Changing a minibinder against the small subunit of 3-isopropylmalate dehydratase

Target, 3-isopropylmalate dehydratase small subunit: MIIEGPVIKFGDKIDTDIIIPARYLKYTDPQYLAQHVMEPLDPEFYKKASKGVIIVAGKVFGMGSSREQAAIALKAAGVKAVVAESFARIFYRNAINNGLPVITLPNSTKEIDENSYVKIDVETGEILVGNKVLKGKGITGMALEILQAGGIMEYLKKMQTVNRN

Starting binder: VEDEEFERRNFRRQMRRKRIYLKMFARLIQRLRGNGGGDEKRIKELEEYAREAMEDESEMEREYDRRFRRRIRRIRR

The predicted pose of the binder on its target:
Amino acid sequence: MIIEGPVIKFGDKIDTDIIIPARYLKYTDPQYLAQHVMEPLDPEFYKKASKGVIIVAGKVFGMGSSREQAAIALKAAGVKAVVAESFARIFYRNAINNGLPVITLPNSTKEIDENSYVKIDVETGEILVGNKVLKGKGITGMALEILQAGGIMEYLKKMQTVNRN
Amino acid sequence: VEDEEFERRNFRRQMRRKRIYLKMFARLIQRLRGNGGGDEKRIKELEEYAREAMEDESEMEREYDRRFRRRIRRIRR
């Protein structure tokens, strides 16, 4: 699973109220949520993300509440992956379950500059930035299968139809 | 407040969805065990994922109590 795109960079401790504010949880439509994702930090983020982007962030991305809408909104807006130094545990699972790749990379915001173009091998966690190869934590096993299916429900529907051998 | 109500509704919906897919995991594991040998690696992967998801559910429940019960208590005081 190879993904690539331009980088939009954020800092540490990006919480779920920053990613998708509570006032926008009135509706569940992914496209509605996408229009307001990251709005507290960048009111124009939705327009920038529409071409497909990769977020690079610092420590504890997705902290705060357990709202899955943070992952849903990011994916629906055109975010292809989030690369961060670390993730809140429940956000990480929400991302995988909703088909959003999440790559842990030590010193992510120091290693990758704003407006860089990156190429990510999701399974190996390797990130190509110019002539540099960075080693992030890849996604393997069942988590990779869930991502490749597009989310947890897509994965489980597929497994219901698989013949036993 | 309306924002808090939206959060509560979405939290309940999210928890219901998690319980549904955990039941689907349980059924799949049971089916694979009924086949006999050859599926042990798949079963281990499914069990590990389900266990981690159940731990997350427990943490989510504690977070819900902390965030919403605490807010309710402050309003009443």
């Amino acid at each position: 699973m190879i993904i690539e795109g331009p980088v939009i960079k954020f800092g540490d401790k990006i919480d779920t109220d920053i990613i998708i504010p509570a006032r926008y949880l009135k509706y569940t439509d992914p496209q509605y949520l996408a229009q307001h994702v990251m709005e507290p930090l960048d009111p124009e983020f939705y327009k920038k993300a529409s071409k497909g982007v990769i977020i690079v962030a610092g420590k504890v991305f997705g902290m705060g509440s357990s709202r899955e809408q943070a992952a849903i909104a990011l994916k629906a807006a055109g975010v292809k992956a989030v690369v961060a130094e670390s993730f809140a545990r429940i956000f990480y699972r929400n991302a995988i379950n909703n088909g959003l790749p999440v790559i842990t990379l030590p010193n992510s915001t120091k290693e990758i500059d704003e407006n860089s173009y990156v190429k990510i091998d999701v399974e190996t966690g390797e990130i190509l930035v110019g002539n540099k190869v960075l080693k992030g934590k890849g996604i393997t096993g069942m988590a990779l299968e869930i991502l490749q299916a597009g989310g947890i429900m897509e994965y489980l529907k597929k497994m219901q139809t698989v013949n036993r051998n | 407040v309306e924002d808090e109500e939206f959060e509560r509704r979405n939290f309940r919906r999210q928890m219901r969805r998690k319980r549904i897919y955990l039941k689907m995991f349980a059924r799949l594991i049971q089916r694979l065990r009924g086949n006999g040998g050859g599926d042990e690696k798949r079963i281990k992967e499914l069990e590990e994922y389900a266990r981690e998801a159940m731990e997350d559910e427990s943490e989510m429940e504690r977070e819900y109590d902390r965030r919403f019960r605490r807010r309710i208590r402050r309003i009443r005081r």

All structures and binding effects here are computed rather than measured, and may be mistaken.

1. The first design is R13K/R31N/R42Q. Binder Arg13 grazes target Thr28, Arg31 hydrogen-bonds to the backbone of target Met159, and Arg42 pairs with target Glu145 and hydrogen-bonds to Tyr155. Predicted binding is reduced. None of the replacements holds the target firmly, probably because shorter side chains cannot reach the arginines' partners.

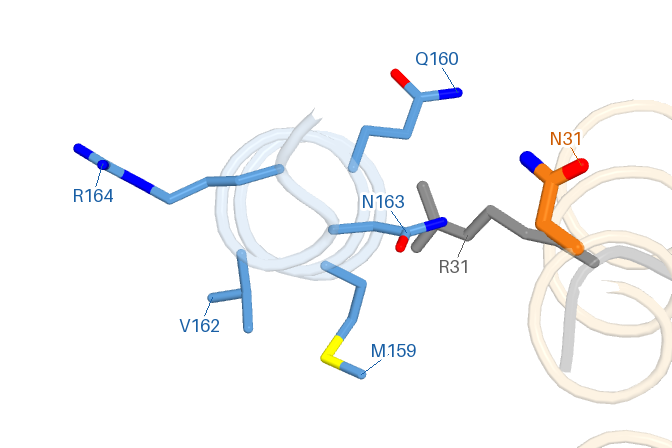
R31N beside target Met159 and Asn163, with the old side chain gray, the new one orange and target residues blue. In every panel, a dashed line is a polar contact in that particular model; the discussion ignores those that don't recur across predictions.

2. F6I/K18R/R67K also begins from the starting binder. Phe6 rests on target Leu25 and Lys26, Lys18 brushes target Arg93, and binder Arg67 lies near the target's own Arg67. Predicted binding is unchanged. Ile6 keeps both packing partners and the other swaps preserve charge, so the chemistry is much as before.

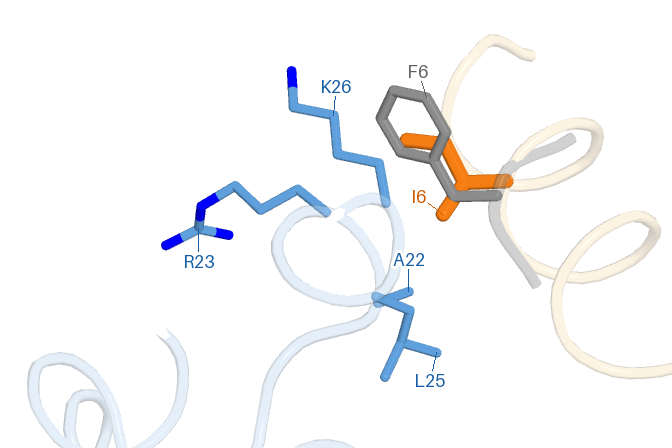
F6I beside target Leu25 and Lys26.

3. In Q14L/L28M/E52R, the original Gln14 hydrogen-bonds to the backbone of target Ser66 and Glu68, Leu28 touches target Met159, and Glu52 forms a salt bridge with target Arg93. This design falls far behind in the prediction. Met28 adds contact with target Leu156, but Leu14 cannot make side-chain hydrogen bonds, and Arg52 puts a positive charge against target Arg93. Lost bonds and repulsion may both contribute.

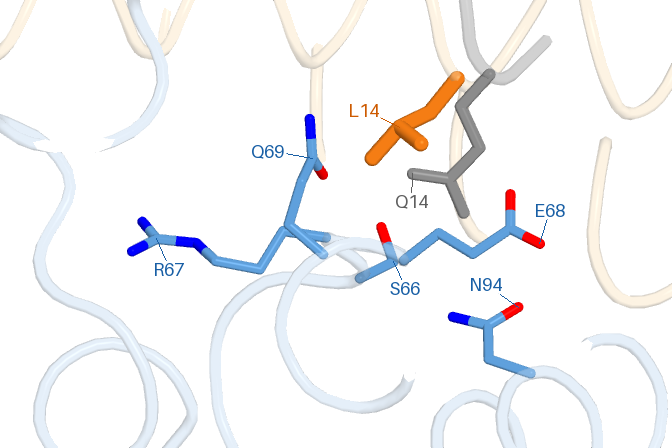
Q14L beside target Ser66, Arg67 and Glu68.

4. Next comes F25W/E45M/Y49M. Binder Phe25 lies against target Met142, Ile152 and Leu156, and Glu45 is near the like-charged target Glu145. Tyr49 covers target Met142 and Ile146 and hydrogen-bonds to Asn97. A weaker binder is expected. Met45 gains packing, but Trp25 retains only target Ile152, and Met49 only target Met142. A poorer fit to this hydrophobic patch and the missing hydrogen bond probably outweigh the gain.

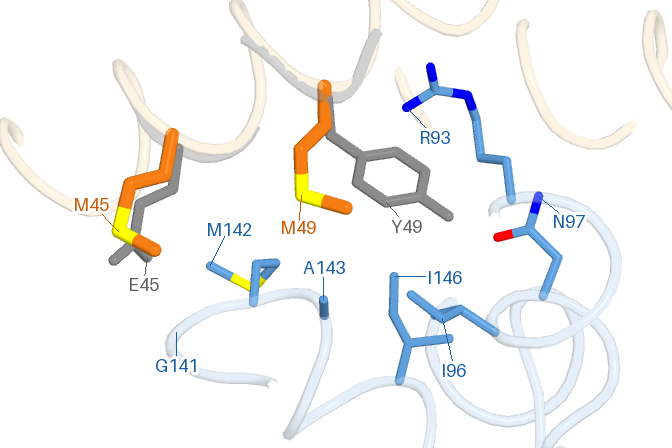
Y49M and E45M near target Asn97, Gly141, Met142 and Ile146.

5. F6E/M24E/L28K puts charges at three hydrophobic positions. Phe6 touches target Leu25 and Lys26, Met24 touches target Met153 and Leu156, and Leu28 touches target Met159. Predicted binding drops. Glu6 and Lys28 find hydrogen bonds to the target's Lys26 backbone and Asn163, respectively, but packing on its Leu25 and Met153 is lost. The new bonds may not repay the cost of drawing charges out of water.

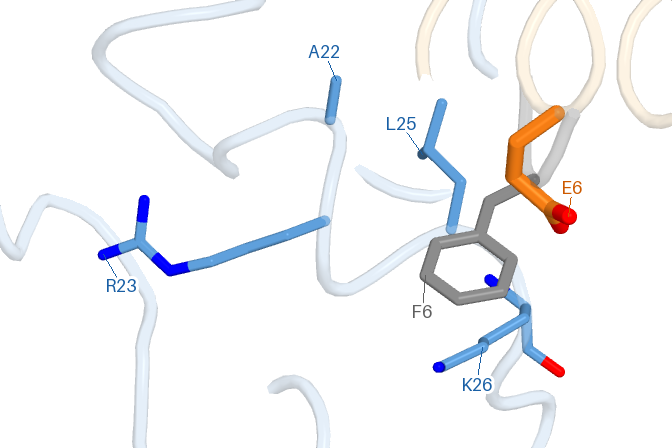
F6E beside target Leu25 and Lys26.

6. F6W/A53M enlarges Phe6, on target Leu25 and Lys26, and Ala53, which only skims target Arg93. Predicted binding is improved, and this becomes the best design so far, carrying both changes forward. Trp6 packs on target Lys26, Met53 reaches target Ile152, and binder Tyr49 gains a hydrogen bond to target Arg93. Methionine plausibly fills space that alanine leaves empty, though the two changes cannot be credited separately.

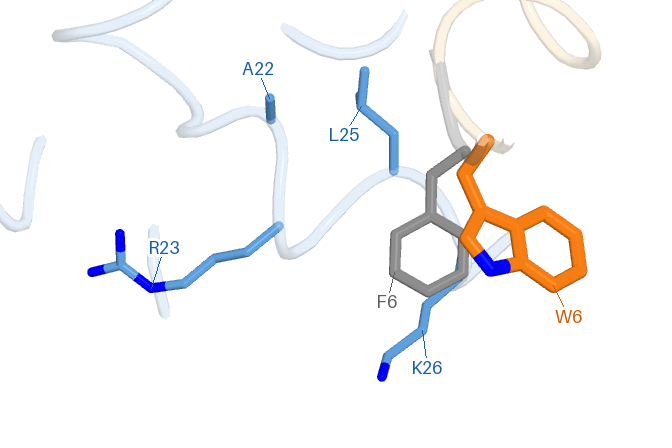
F6W near target Arg23, Leu25 and Lys26.

7. R31W/E55Y/E63S follows. Binder Arg31 bonds to the backbone of target Met159 and leans on Asn163, Glu55 grazes target Arg89, and Glu63 packs on target Ser65 and Ser66, hydrogen-bonding to the latter. The design comes out behind in the prediction. Trp31 and Tyr55 pack on target Asn163 and Arg89, respectively, but positions 31 and 63 lose their hydrogen bonds. Ring packing seems a poor exchange for these polar links.

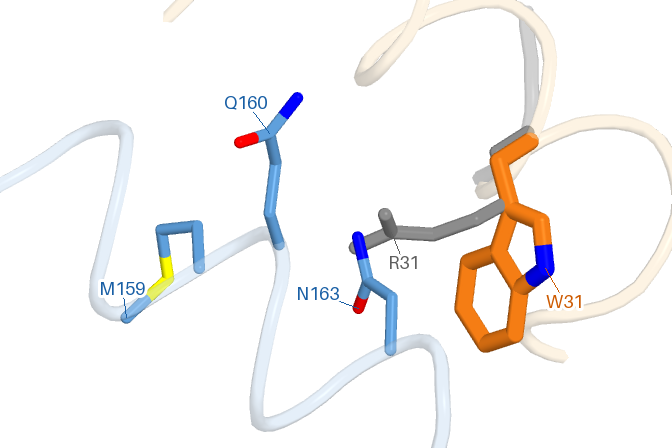
R31W beside target Met159 and Asn163.

8. Y21L/E59M replaces Tyr21, on target Ile152, Met153 and Leu156, and Glu59, which pairs with target Arg89 and touches Ile90. Predicted binding holds level, so neither change is kept. Leu21 still covers target Ile152 and Met153. Met59 cannot form the salt bridge, but binder Glu55 takes it over, which may offset the loss.

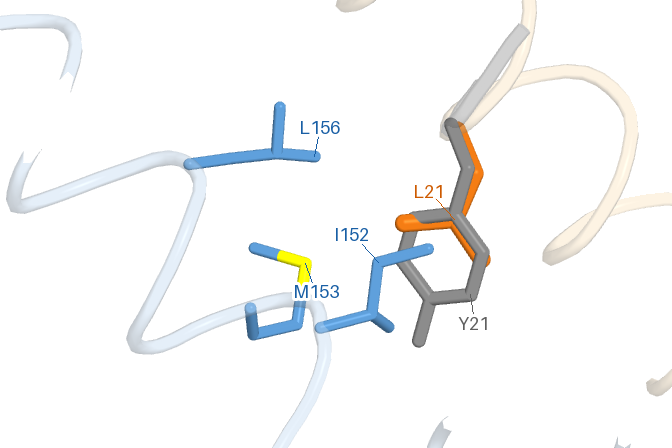
Y21L beside target Ile152, Met153 and Leu156.

9. In D3V/N10A/F25L, the outgoing Asp3 touches target Arg23, Asn10 hydrogen-bonds to target Gln69 and the Leu25 backbone, and Phe25 packs on target Ile152 and Leu156. The result is expected to be a stronger binder and is now the best design so far, on which the next changes are made. Val3 touches target Ala22 and Arg23, while binder Leu25 trades target Ile152 for Met142. Ala10 gives up its hydrogen bonds. Better nonpolar fit may compensate, and both alanine and leucine favor helices, but no single change is isolated.

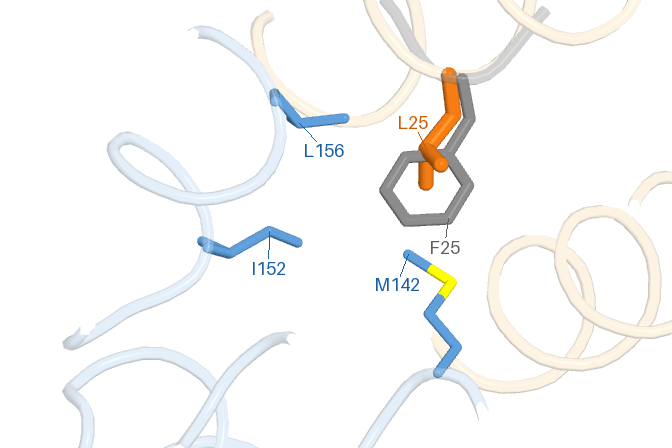
F25L among target Met142, Ile152 and Leu156.

10. Y21A/Y49W alters two aromatic residues. Tyr21 covers target Ile152, Met153 and Leu156, while Tyr49 hydrogen-bonds to target Arg93 and Asn97 and packs on Met142, Ala143 and Ile146. Predicted binding is unchanged. Ala21 makes only faint contact. Trp49 adds target Ile96 and keeps the bond to Asn97, but loses the one to Arg93. Either the effects cancel or both are small.

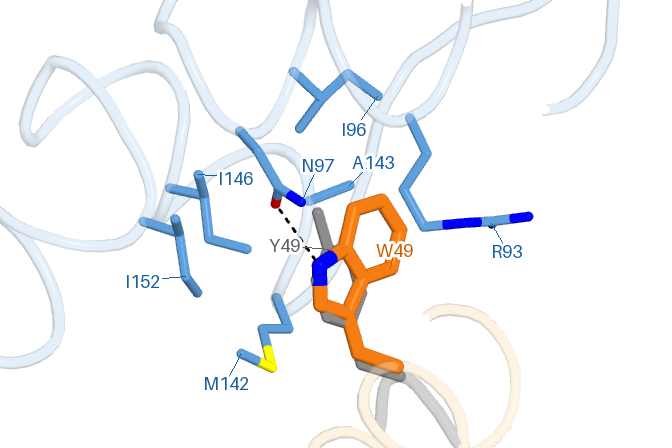
Y49W among target Arg93, Ile96, Asn97 and Met142.

11. K41E/Y49W replaces Lys41, which has no lasting target contact, and Tyr49, between target Arg93, Asn97 and Met142. The prediction places it level with the best design so far. Glu41 also stays clear of the target, suggesting that Y49W is roughly neutral by itself. Its wider packing may be balanced by the lost bond to target Arg93 and by binder Leu25 leaving target Met142.

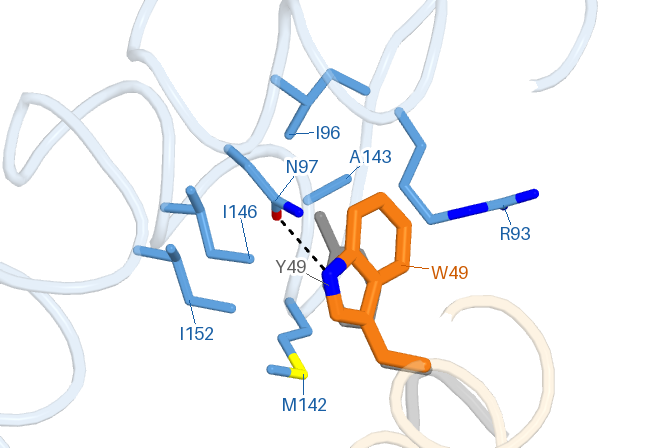
Y49W near target Ile96, Asn97, Met142 and Ile146.

12. E45Q/D65R removes two binder acids: Glu45, near target Glu145, and Asp65, which has no steady partner. Predicted binding stays about the same. Gln45 merely brushes target Gly141 and Met142, and Arg65 finds no partner. The like-charge pairing apparently costs little, perhaps because water screens it.

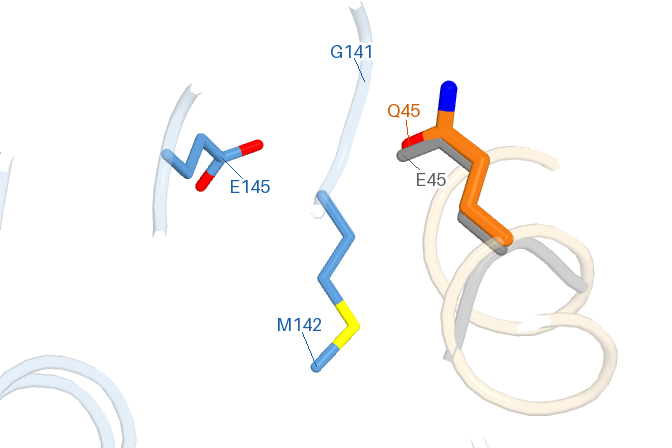
E45Q near target Gly141, Met142 and Glu145.

13. E7I/E52P/E63Y replaces three glutamates. Glu7 pairs with target Arg67, touches Ala22 and lies near Asp17. Glu52 pairs with target Arg93, and Glu63 hydrogen-bonds to target Ser66. This is expected to be a weaker binder. Ile7 keeps target Ala22, but both salt bridges and the hydrogen bonds disappear. Proline, lacking a backbone amide hydrogen, may also distort the second helix.

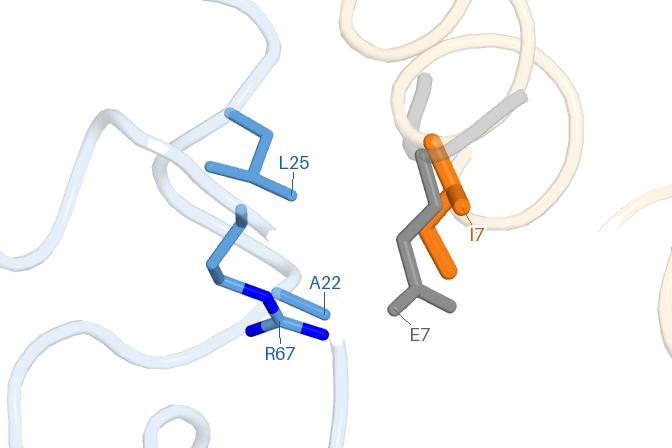
E7I near target Ala22, Leu25 and Arg67.

14. Y21A/R42E/E52D changes Tyr21, on target Ile152, Met153 and Leu156; Arg42, bound to target Glu145 and Tyr155; and Glu52, paired with target Arg93. Predicted binding is unchanged. Asp52 keeps its salt bridge, and Glu42, though close to target Glu145, finds a new one with target Arg164. That alternative partner could explain why charge reversal is tolerated where glutamine in design 1 may not be. The contacts do not explain why shrinking Tyr21 again matters so little.

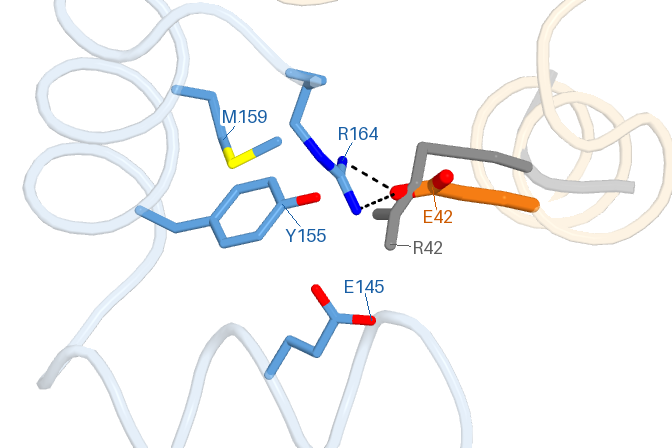
R42E among target Glu145, Tyr155, Met159 and Arg164.

15. In Y49W/E52G/R67K, the original Tyr49 bonds to target Arg93 and Asn97, Glu52 pairs with target Arg93, and binder Arg67 sits near target Arg67. The design comes out even in the prediction. Trp49 again reaches target Ile96, Lys67 retains the like-charge pairing, and Gly52 loses the salt bridge. That bridge therefore looks dispensable, so any harm from position 52 in designs 3 and 13 more likely reflects repulsion or helix distortion.

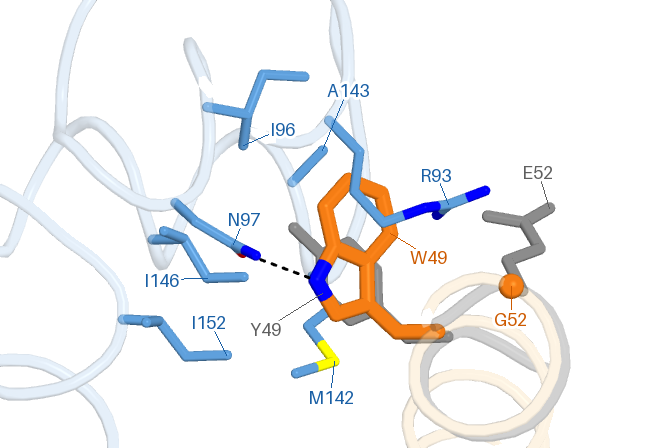
Y49W and E52G near target Arg93, Ile96 and Asn97.

16. R13E/Y49W replaces Arg13, which skims target Leu25 and Thr28, and Tyr49, bonded to target Arg93 and Asn97. Predicted binding shows no clear shift. Glu13 only grazes target Thr28, probably too lightly for its charge to matter, and Trp49 repeats its trade of a hydrogen bond for wider packing.

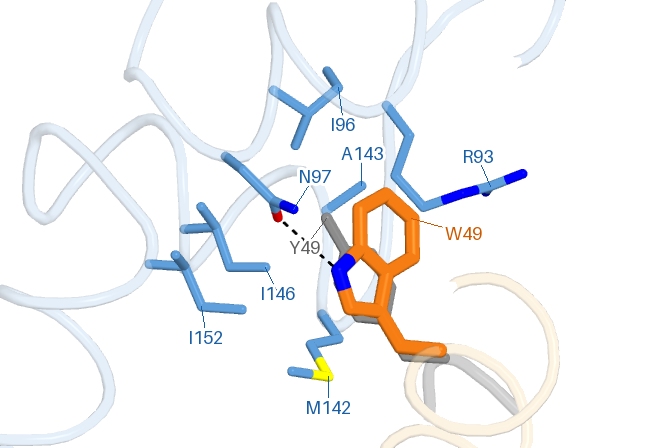
Y49W beside target Arg93, Ile96, Asn97 and Ile146.

The best design overall is design 9, which carries D3V/F6W/N10A/F25L/A53M. It is predicted to bind more strongly than the starting binder, with a confidently modelled interface.

Final binder: VEVEEWERRAFRRQMRRKRIYLKMLARLIQRLRGNGGGDEKRIKELEEYAREMMEDESEMEREYDRRFRRRIRRIRR

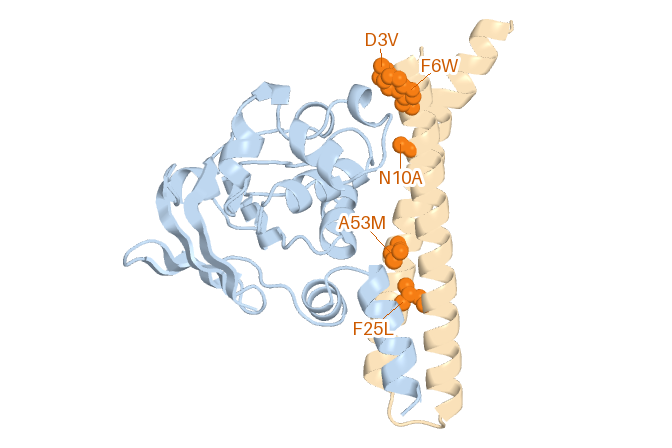
The whole final complex, with the target pale blue, the binder pale orange and the changed side chains as orange spheres.

The predictions favor nonpolar side chains over the target's Met142, Ile152, Met153, Leu156 and Met159, supplied by binder Met24, Leu25, Leu28, Leu46 and Met53. Position 49 suits tyrosine or tryptophan, whose rings pack while hydrogen-bonding to target Asn97. Position 21 tolerates smaller residues. Near target Ala22, Arg23 and Lys26, the favored combination is Val3, Trp6 and a small Ala10.

The predictions also favor keeping the polar links: binder Gln14 and Glu63 to the region around target Ser66, Glu7 to target Arg67, and Arg31 to the backbone of target Met159. Position 42 appears to suit a charged residue that can reach a partner. Binder Arg17 and Asp56 pair with target Glu68 and Arg89, respectively, but are untested.

Charges at binder positions 6, 24 and 28, tryptophan at 25, methionine at 49, and arginine or proline at 52 are best avoided. Each appears only alongside other changes in designs with weaker predicted binding, so its individual cost remains an inference.